# Side-chain swaps in a nanobody against Csm2

The target is the type III-A CRISPR-associated protein Csm2 from Haliscomenobacteraceae: MAYQRQKRGQNEHIQVPDFQKTWIQEGIKGDAITFAEKLGEKLAQERFTTSQIRNFYGELKRIQLKGIASHKSAFHLLRPKLAYAAKRAEKSGGRGANRFKDEIFKAHQAVNIDENGFEDRFQNFCDLCEAILAFHKASGGKD

Our starting nanobody, numbered sequentially along the chain rather than by an antibody scheme, is: DVQLVESGGGLVQPGGSLRLSCAASESISSDVIMAWYRQGPGEQRELVAVIFSRGITYYADSVKGRFTISRDNAKNMVYLLMSNLRPEDTAVYYCNRFGEPPWGQGTQVTVSS

Folding the sequences together gives this model.
């Protein structure tokens, strides 16, 4: 119960810090981890499920393992796939899927995959997504 | 389930150093996020350090610059190197798969003159 106690608040107003593209451009810092923590909590509160975020992360891990330089089209396709998934999730009443989509779109755009240095920015993007998934699960996100 | 056993705690003077160890009962995948937590007397358990799957680390502000988390997947070990220890670092330290029960017994660190 120890870690979960600082995140407990069934009607608590969770404020998610603004995304900063410098996390993707320059590297993950402590404020990015705080963002991931608060976003993960908010997503759980808004009933975004662990299976939804895990499906997205599974696609991302495949690109990471096979190499982003030869899989740029798969990276581009993450956006329409996420938009479609968010639209379907609206029918079950969860606001979290749109929140996740909106934040991920900002991070995805910051990778700027057609410019020099995209491999490092892609790795930072993956690190941010991993942190969001971890904190969402730690906040009691359901499958 | 993987069992985690903490060790390496002890009594140390302020400014001293300790290395805590976390032994896993079986191989831990490199994509498992590992963390150290601590719980001081009468306090809630708090996050100290995290190591993510790609080796990126995160530290609580209270320990940043003084503590280093690392892992050795070949030995199924996670470490916490603690330097420049302060009395406020006195706590039972726990190694954990980031946020997931069960918790081990922990290892006591006492910083006292």
């Amino acid at each position: 119960m120890a870690y979960q106690r600082q995140k407990r608040g069934q009607n608590e107003h969770i404020q998610v810090p603004d995304f900063q593209k410098t996390w993707i451009q320059e590297g993950i810092k402590g404020d990015a981890i705080t963002f991931a923590e608060k976003l993960g909590e908010k997503l759980a509160q808004e009933r975004f499920t662990t299976s939804q975020i895990r499906n997205f992360y599974g696609e991302l891990k495949r690109i990471q393992l096979k190499g982003i330089a030869s899989h740029k089209s798969a990276f581009h396709l993450l956006r329409p796939k996420l938009a479609y998934a968010a639209k379907r999730a609206e029918k079950s009443g969860g606001r979290g899927a749109n929140r996740f989509k909106d934040e991920i779109f900002k991070a995805h755009q910051a990778v700027n995959i057609d410019e020099n240095g995209f491999e490092d920015r892609f790795q930072n993007f993956c690190d941010l997504c991993e942190a969001i998934l971890a904190f969402h699960k730690a906040s009691g996100g359901k499958d | 389930d993987v069992q985690l056993v903490e060790s390496g705690g002890g009594l140390v003077q302020p400014g001293g150093s300790l290395r805590l160890s976390c032994a896993a009962s079986e191989s831990i995948s490199s994509d498992v996020i590992m963390a150290w937590y601590r719980q001081g007397p009468g306090e809630q358990r708090e996050l100290v350090a995290v190591i993510f799957s790609r080796g990126i680390t995160y530290y609580a502000d209270s320990v940043k610059g003084r503590f280093t988390i690392s892992r050795d997947n070949a030995k199924n070990m996670v470490y916490l190197l603690m330097s420049n220890l302060r009395p406020e670092d006195t706590a039972v330290y726990y190694c954990n798969r980031f946020g997931e029960p069960p918790w081990g017994q922990g290892t006591q660190v006492t910083v006292s003159s």

All the structures and outcomes here are computed, and none is measured in an assay.

1. We begin with Val32Asn/Gly99Ala, and the predicted binding call is a gain. Binder position 32, in CDR1, has no steady target contact before or after. In CDR3, however, Ala99 packs against target Lys137 and Ala138, which glycine did not. CDR2 also adds contacts, including a hydrogen bond from Tyr58 to target Glu37. The new methyl group plausibly fills a small gap, though the swaps share the credit. This design becomes our baseline.

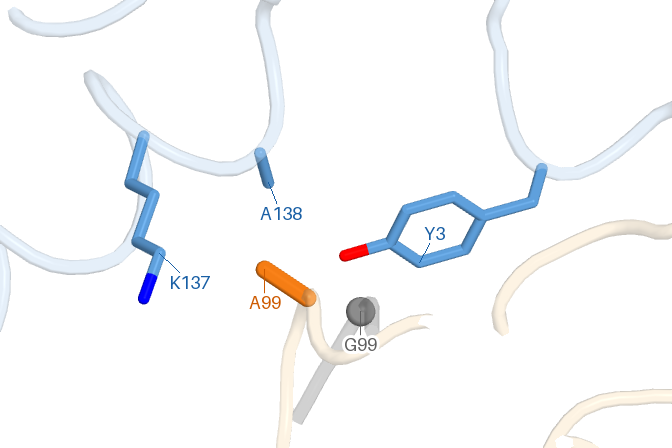
Gly99Ala beside target Tyr3, Lys137 and Ala138, with the old side chain gray, the new one orange and target residues blue. Only one of the repeated predictions is pictured each time, with dashes for its possible hydrogen bonds; the text follows the consensus of the predictions, so the two can differ.

2. Given Ile33Tyr/Tyr58Asp, the model expects greatly diminished binding, and it offers no reliable pose. In the baseline, the binder's Ile33, in CDR1, rests on target Glu130, while Tyr58 lies against target Ile33, Glu37 and Phe135. Tyrosine may be too bulky for position 33, and Asp58 trades a ring for a negative charge near Glu37. Either could be responsible, and we keep neither.

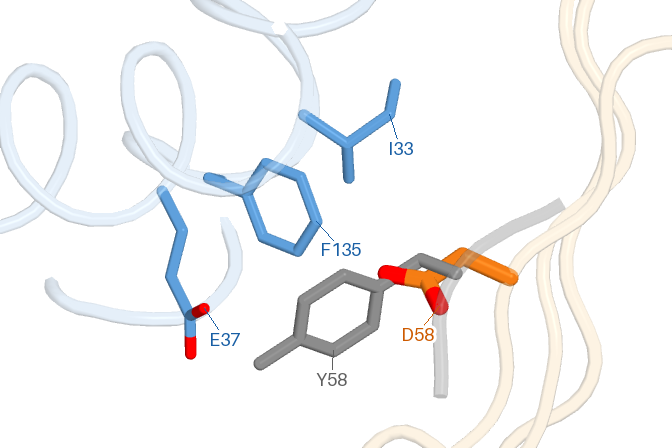
Tyr58Asp with target Ile33, Glu37 and Phe135.

3. Computationally, the binder carrying Tyr58His/Ala99Gly compares unfavorably with the baseline. His58 still reaches target Ile33 and Phe135 but loses Glu37, and Gly99 gives up Lys137 and Ala138. The pose shifts, and binder Phe52 slips off target Ile33. Both swaps remove contacts, so we cannot divide the blame. The baseline stands.

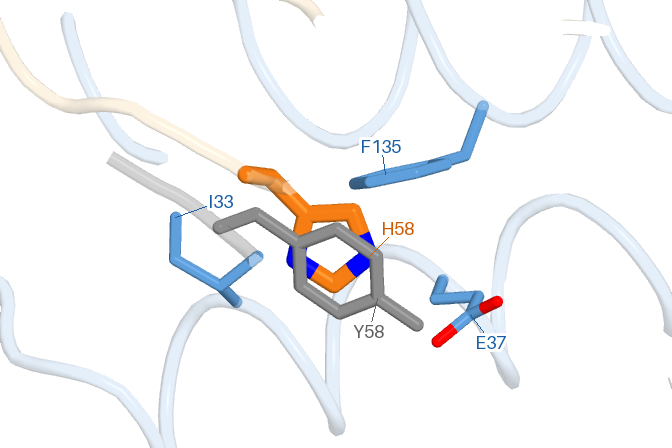
Tyr58His with target Ile33, Glu37 and Phe135.

4. Predicted affinity for the Ile33Val variant goes up. Valine packs on target Glu130 just as isoleucine did, with one carbon fewer. The new contact is nearby in CDR1, where Asp31 forms a salt bridge with target Lys61. Perhaps the smaller side chain lets the loop settle differently. We carry Val33 forward.

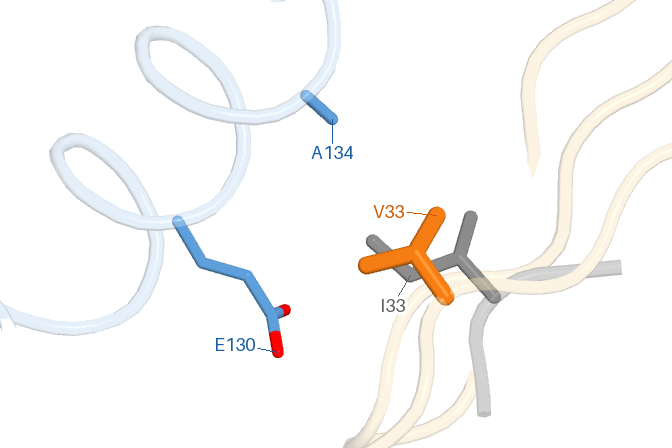
Binder Ile33Val with target Glu130 and Ala134.

5. For Tyr58Phe/Phe98Leu, the computed binding call is a large loss. Without the hydroxyl, Phe58 cannot hydrogen-bond to target Glu37, and it also leaves Phe135, holding only target Ile33. In CDR3, Leu98 keeps target Ala134 and Phe135 but misses Ala138, which Phe98 reached. These conservative-looking swaps both thin the interface, and we drop the pair.

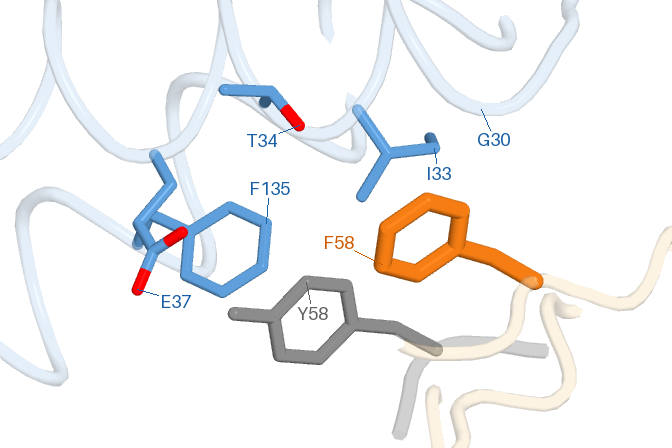
Tyr58Phe with target Gly30, Ile33, Thr34, Glu37 and Phe135.

6. With Phe98Ser, the model expects far weaker binding and cannot place the nanobody with confidence. Phe98 covers a nonpolar stretch of target helix made of Ala134, Phe135 and Ala138. Small, polar serine is poorly suited to that job. Since this swap comes alone, we can infer that the interface depends on a substantial side chain here. Phe98 stays.

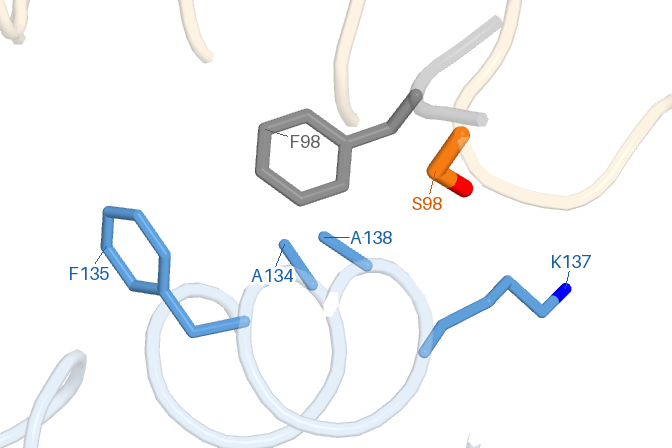
Phe98Ser laid onto the baseline pose, with target Ala134, Phe135, Lys137 and Ala138.

7. In the computation, Phe52Leu/Arg54Asn fares much worse than the baseline, and no dependable pose emerges. Both positions lie in CDR2. Phe52 nestles among target Ile33, Glu130, Ala131 and Phe135, while Arg54 lies along Gln123 and Asp127 and forms a salt bridge with the latter. Leucine lacks the broad, flat ring, and asparagine lacks the reach and the charge. We cannot say which matters more, and we discard both.

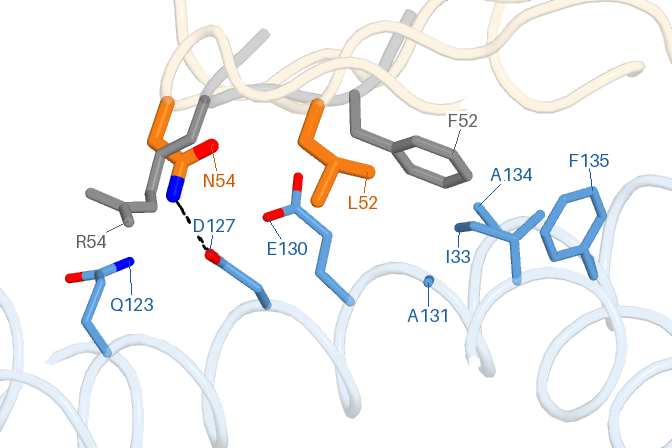
Phe52Leu/Arg54Asn with target Ile33, Gln123, Asp127, Glu130, Ala131, Ala134 and Phe135.

8. Predicted affinity for Pro101Tyr goes down sharply. Neither residue at this CDR3 position holds a steady target contact, yet the pose moves. The bridge from binder Asp31 to target Lys61 breaks. Binder Phe52 exchanges target Glu130 and Ala131 for Asp127, and Phe98 picks up Ala131. Proline restricts the backbone, so it may help shape the loop, although the contacts cannot establish that. We keep Pro101.

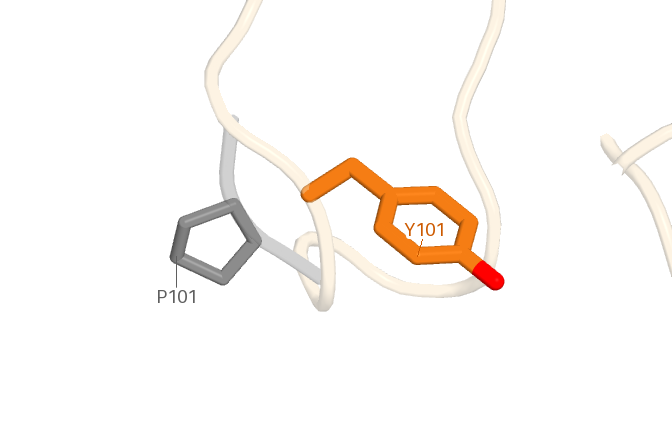
Pro101Tyr with the old binder laid onto the new pose and no target residue near enough to draw.

9. The modelled binding call for Tyr58Leu is a large loss, with the nanobody's placement left uncertain. Tyr58 offers a ring to target Ile33 and Phe135 and a hydroxyl to Glu37. Leucine is hydrophobic, but it is shorter and its side chain cannot hydrogen-bond. Nonpolar character alone seems insufficient here, and the baseline is unchanged.

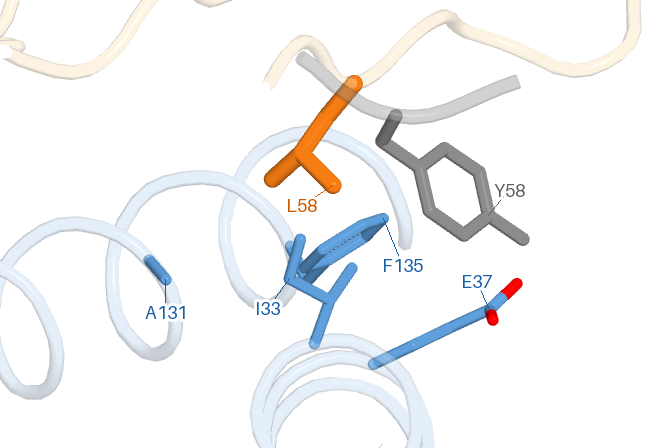
Tyr58Leu with target Ile33, Glu37, Ala131 and Phe135.

10. Given Asp31Tyr, the model expects severely diminished binding and settles on no convincing pose. The swap replaces the acid paired with target Lys61 by a large neutral ring. Notice that earlier designs docked without this salt bridge, so tyrosine's bulk may matter as well as the missing charge. Asp31 remains.

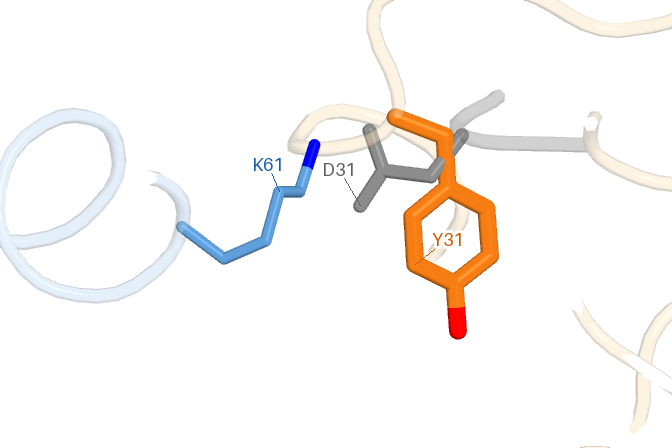
Asp31Tyr with target Lys61.

11. Computationally, the binder carrying Arg54Glu compares very poorly with the baseline, and it has no trustworthy pose. Arginine's positive tip pairs with target Asp127, and glutamate would put a negative charge in its place. Attraction turning into repulsion is the likely explanation. We stay with Arg54.

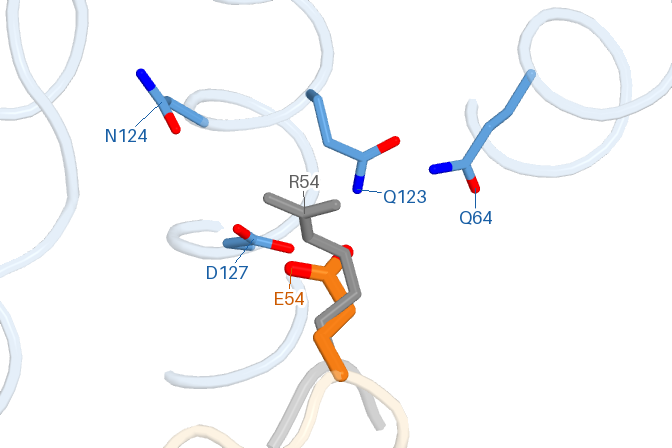
Arg54Glu laid onto the baseline pose, with target Gln64, Gln123, Asn124 and Asp127.

12. Predicted affinity for Gly55Asn/Pro102Gly goes up sharply. Neither position 55 in CDR2 nor position 102 in CDR3 touches the target steadily, before or after. The visible change is that binder Ala99 regains a contact with target Lys137 that had lapsed along the way. That hardly explains so large an effect. The swaps may alter how the loops sit, but we cannot credit either individually. Both enter the baseline.

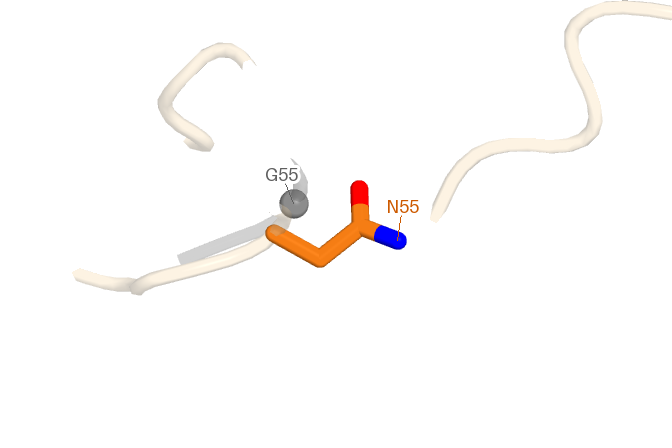
Gly55Asn, with no target residue close enough to be drawn.

13. For Tyr58His on its own, the computed binding call is a large loss. As in design 3, histidine keeps target Ile33 and Phe135 but gives up both the packing and the hydrogen bond with Glu37, and the nanobody now adopts a different pose. With Ala99 intact, we can assign this loss to position 58. The smaller ring probably cannot span the nonpolar patch and the acid together. Tyr58 stays.

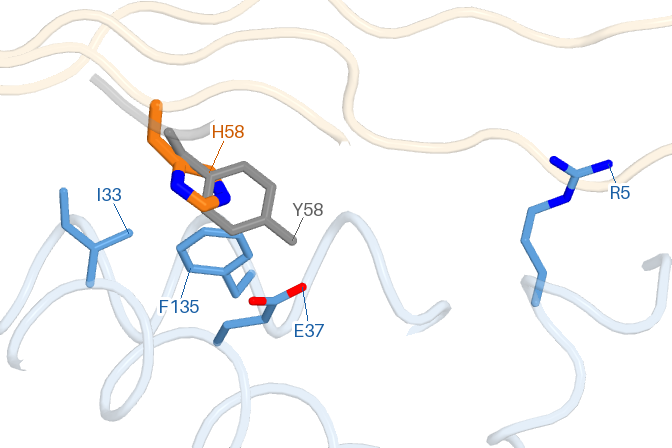
Tyr58His with target Arg5, Ile33, Glu37 and Phe135.

14. Given Val33Ile, the model expects essentially unaltered binding. Both side chains pack on target Glu130. This reverses the swap from design 4, so valine's earlier advantage seems to depend on the surrounding sequence. In this setting either branched, nonpolar residue serves, and the baseline retains valine.

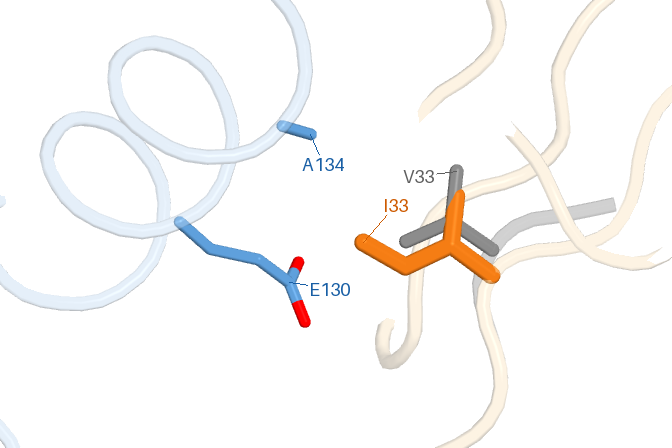
Val33Ile with target Glu130 and Ala134.

15. In the computation, Val33Thr/Arg54Asp falls far below the baseline and yields no credible pose. Threonine resembles valine in shape but brings a hydroxyl to the spot that packs on target Glu130. Asp54 removes the salt bridge and would set an acid near target Asp127. Design 11 suggests that this charge reversal could suffice, so we learn little about threonine. Neither swap is kept.

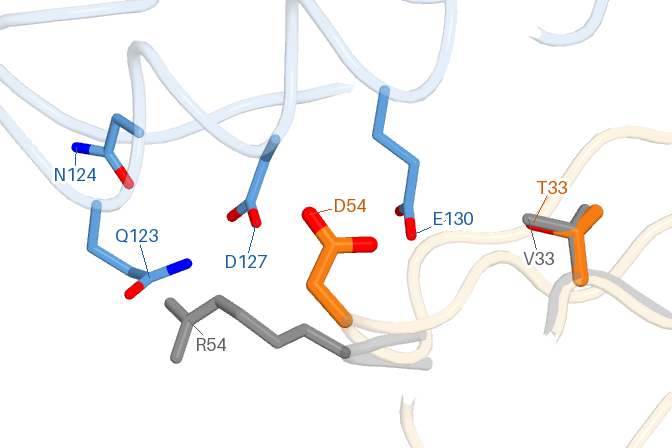
Val33Thr/Arg54Asp laid onto the baseline pose, with target Gln123, Asn124, Asp127 and Glu130.

16. Predicted affinity for Phe52Asp/Pro101Val drops steeply, and the model cannot dock it confidently. Asp52 would put a charge where the ring meets target Ile33, Ala131 and Phe135, close to the acidic Glu130. Pro101 only grazes target Met1, but design 8 shows that replacing it can be costly too. Both swaps are suspect, and the baseline holds.

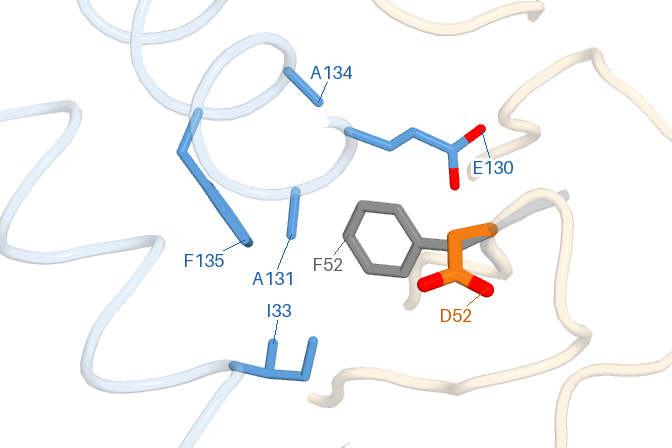
Phe52Asp laid onto the baseline pose, with target Ile33, Glu130, Ala131, Ala134 and Phe135.

Our best sequence is therefore design 12, which carries Val32Asn/Ile33Val/Gly55Asn/Gly99Ala/Pro102Gly. It has a confidently modelled interface and is predicted to bind far better than the starting nanobody: DVQLVESGGGLVQPGGSLRLSCAASESISSDNVMAWYRQGPGEQRELVAVIFSRNITYYADSVKGRFTISRDNAKNMVYLLMSNLRPEDTAVYYCNRFAEPGWGQGTQVTVSS

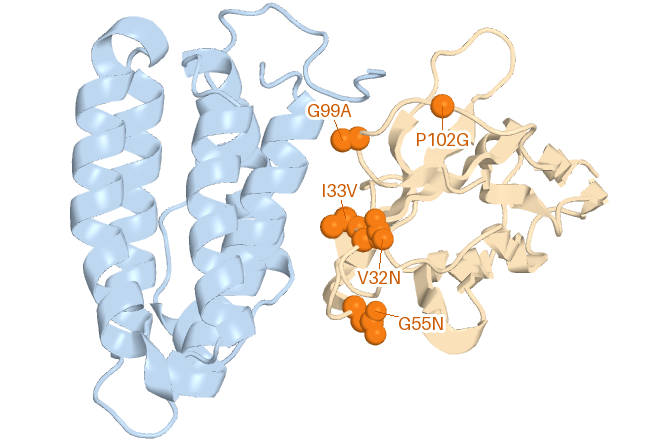
The whole final complex, with the target pale blue, the binder pale orange and side chains that differ from the start as orange spheres.

So what does this target want? The predictions favor aromatic side chains over the helical surface formed by its Ile33, Ala131, Ala134, Phe135 and Ala138. Binder Phe52, Tyr58 and Phe98 cover that surface, and tyrosine also supplies a hydrogen bond to target Glu37. The case is most direct at positions 58 and 98, since Phe52 is only ever changed alongside another residue.

Around that core, the predictions favor complementary charges: binder Arg54 for target Asp127, and binder Asp31 for target Lys61. They accommodate valine or isoleucine at binder position 33 and a small alanine at 99. The final model also has binder Glu100 paired with target Lys137, Ser53 hydrogen-bonded to target Glu130, Ile56 against target Ile28, Ile33 and Asp127, and framework Glu46 and Leu47 against target Gln4, though no swap tests these.

The predictions argue against shrinking the aromatic residues, putting an acid at binder position 54, putting tyrosine at 31, or replacing Pro101. They favor keeping Asn55 and Gly102 together, which reminds us that residues with no steady target contact can still matter a great deal to predicted binding.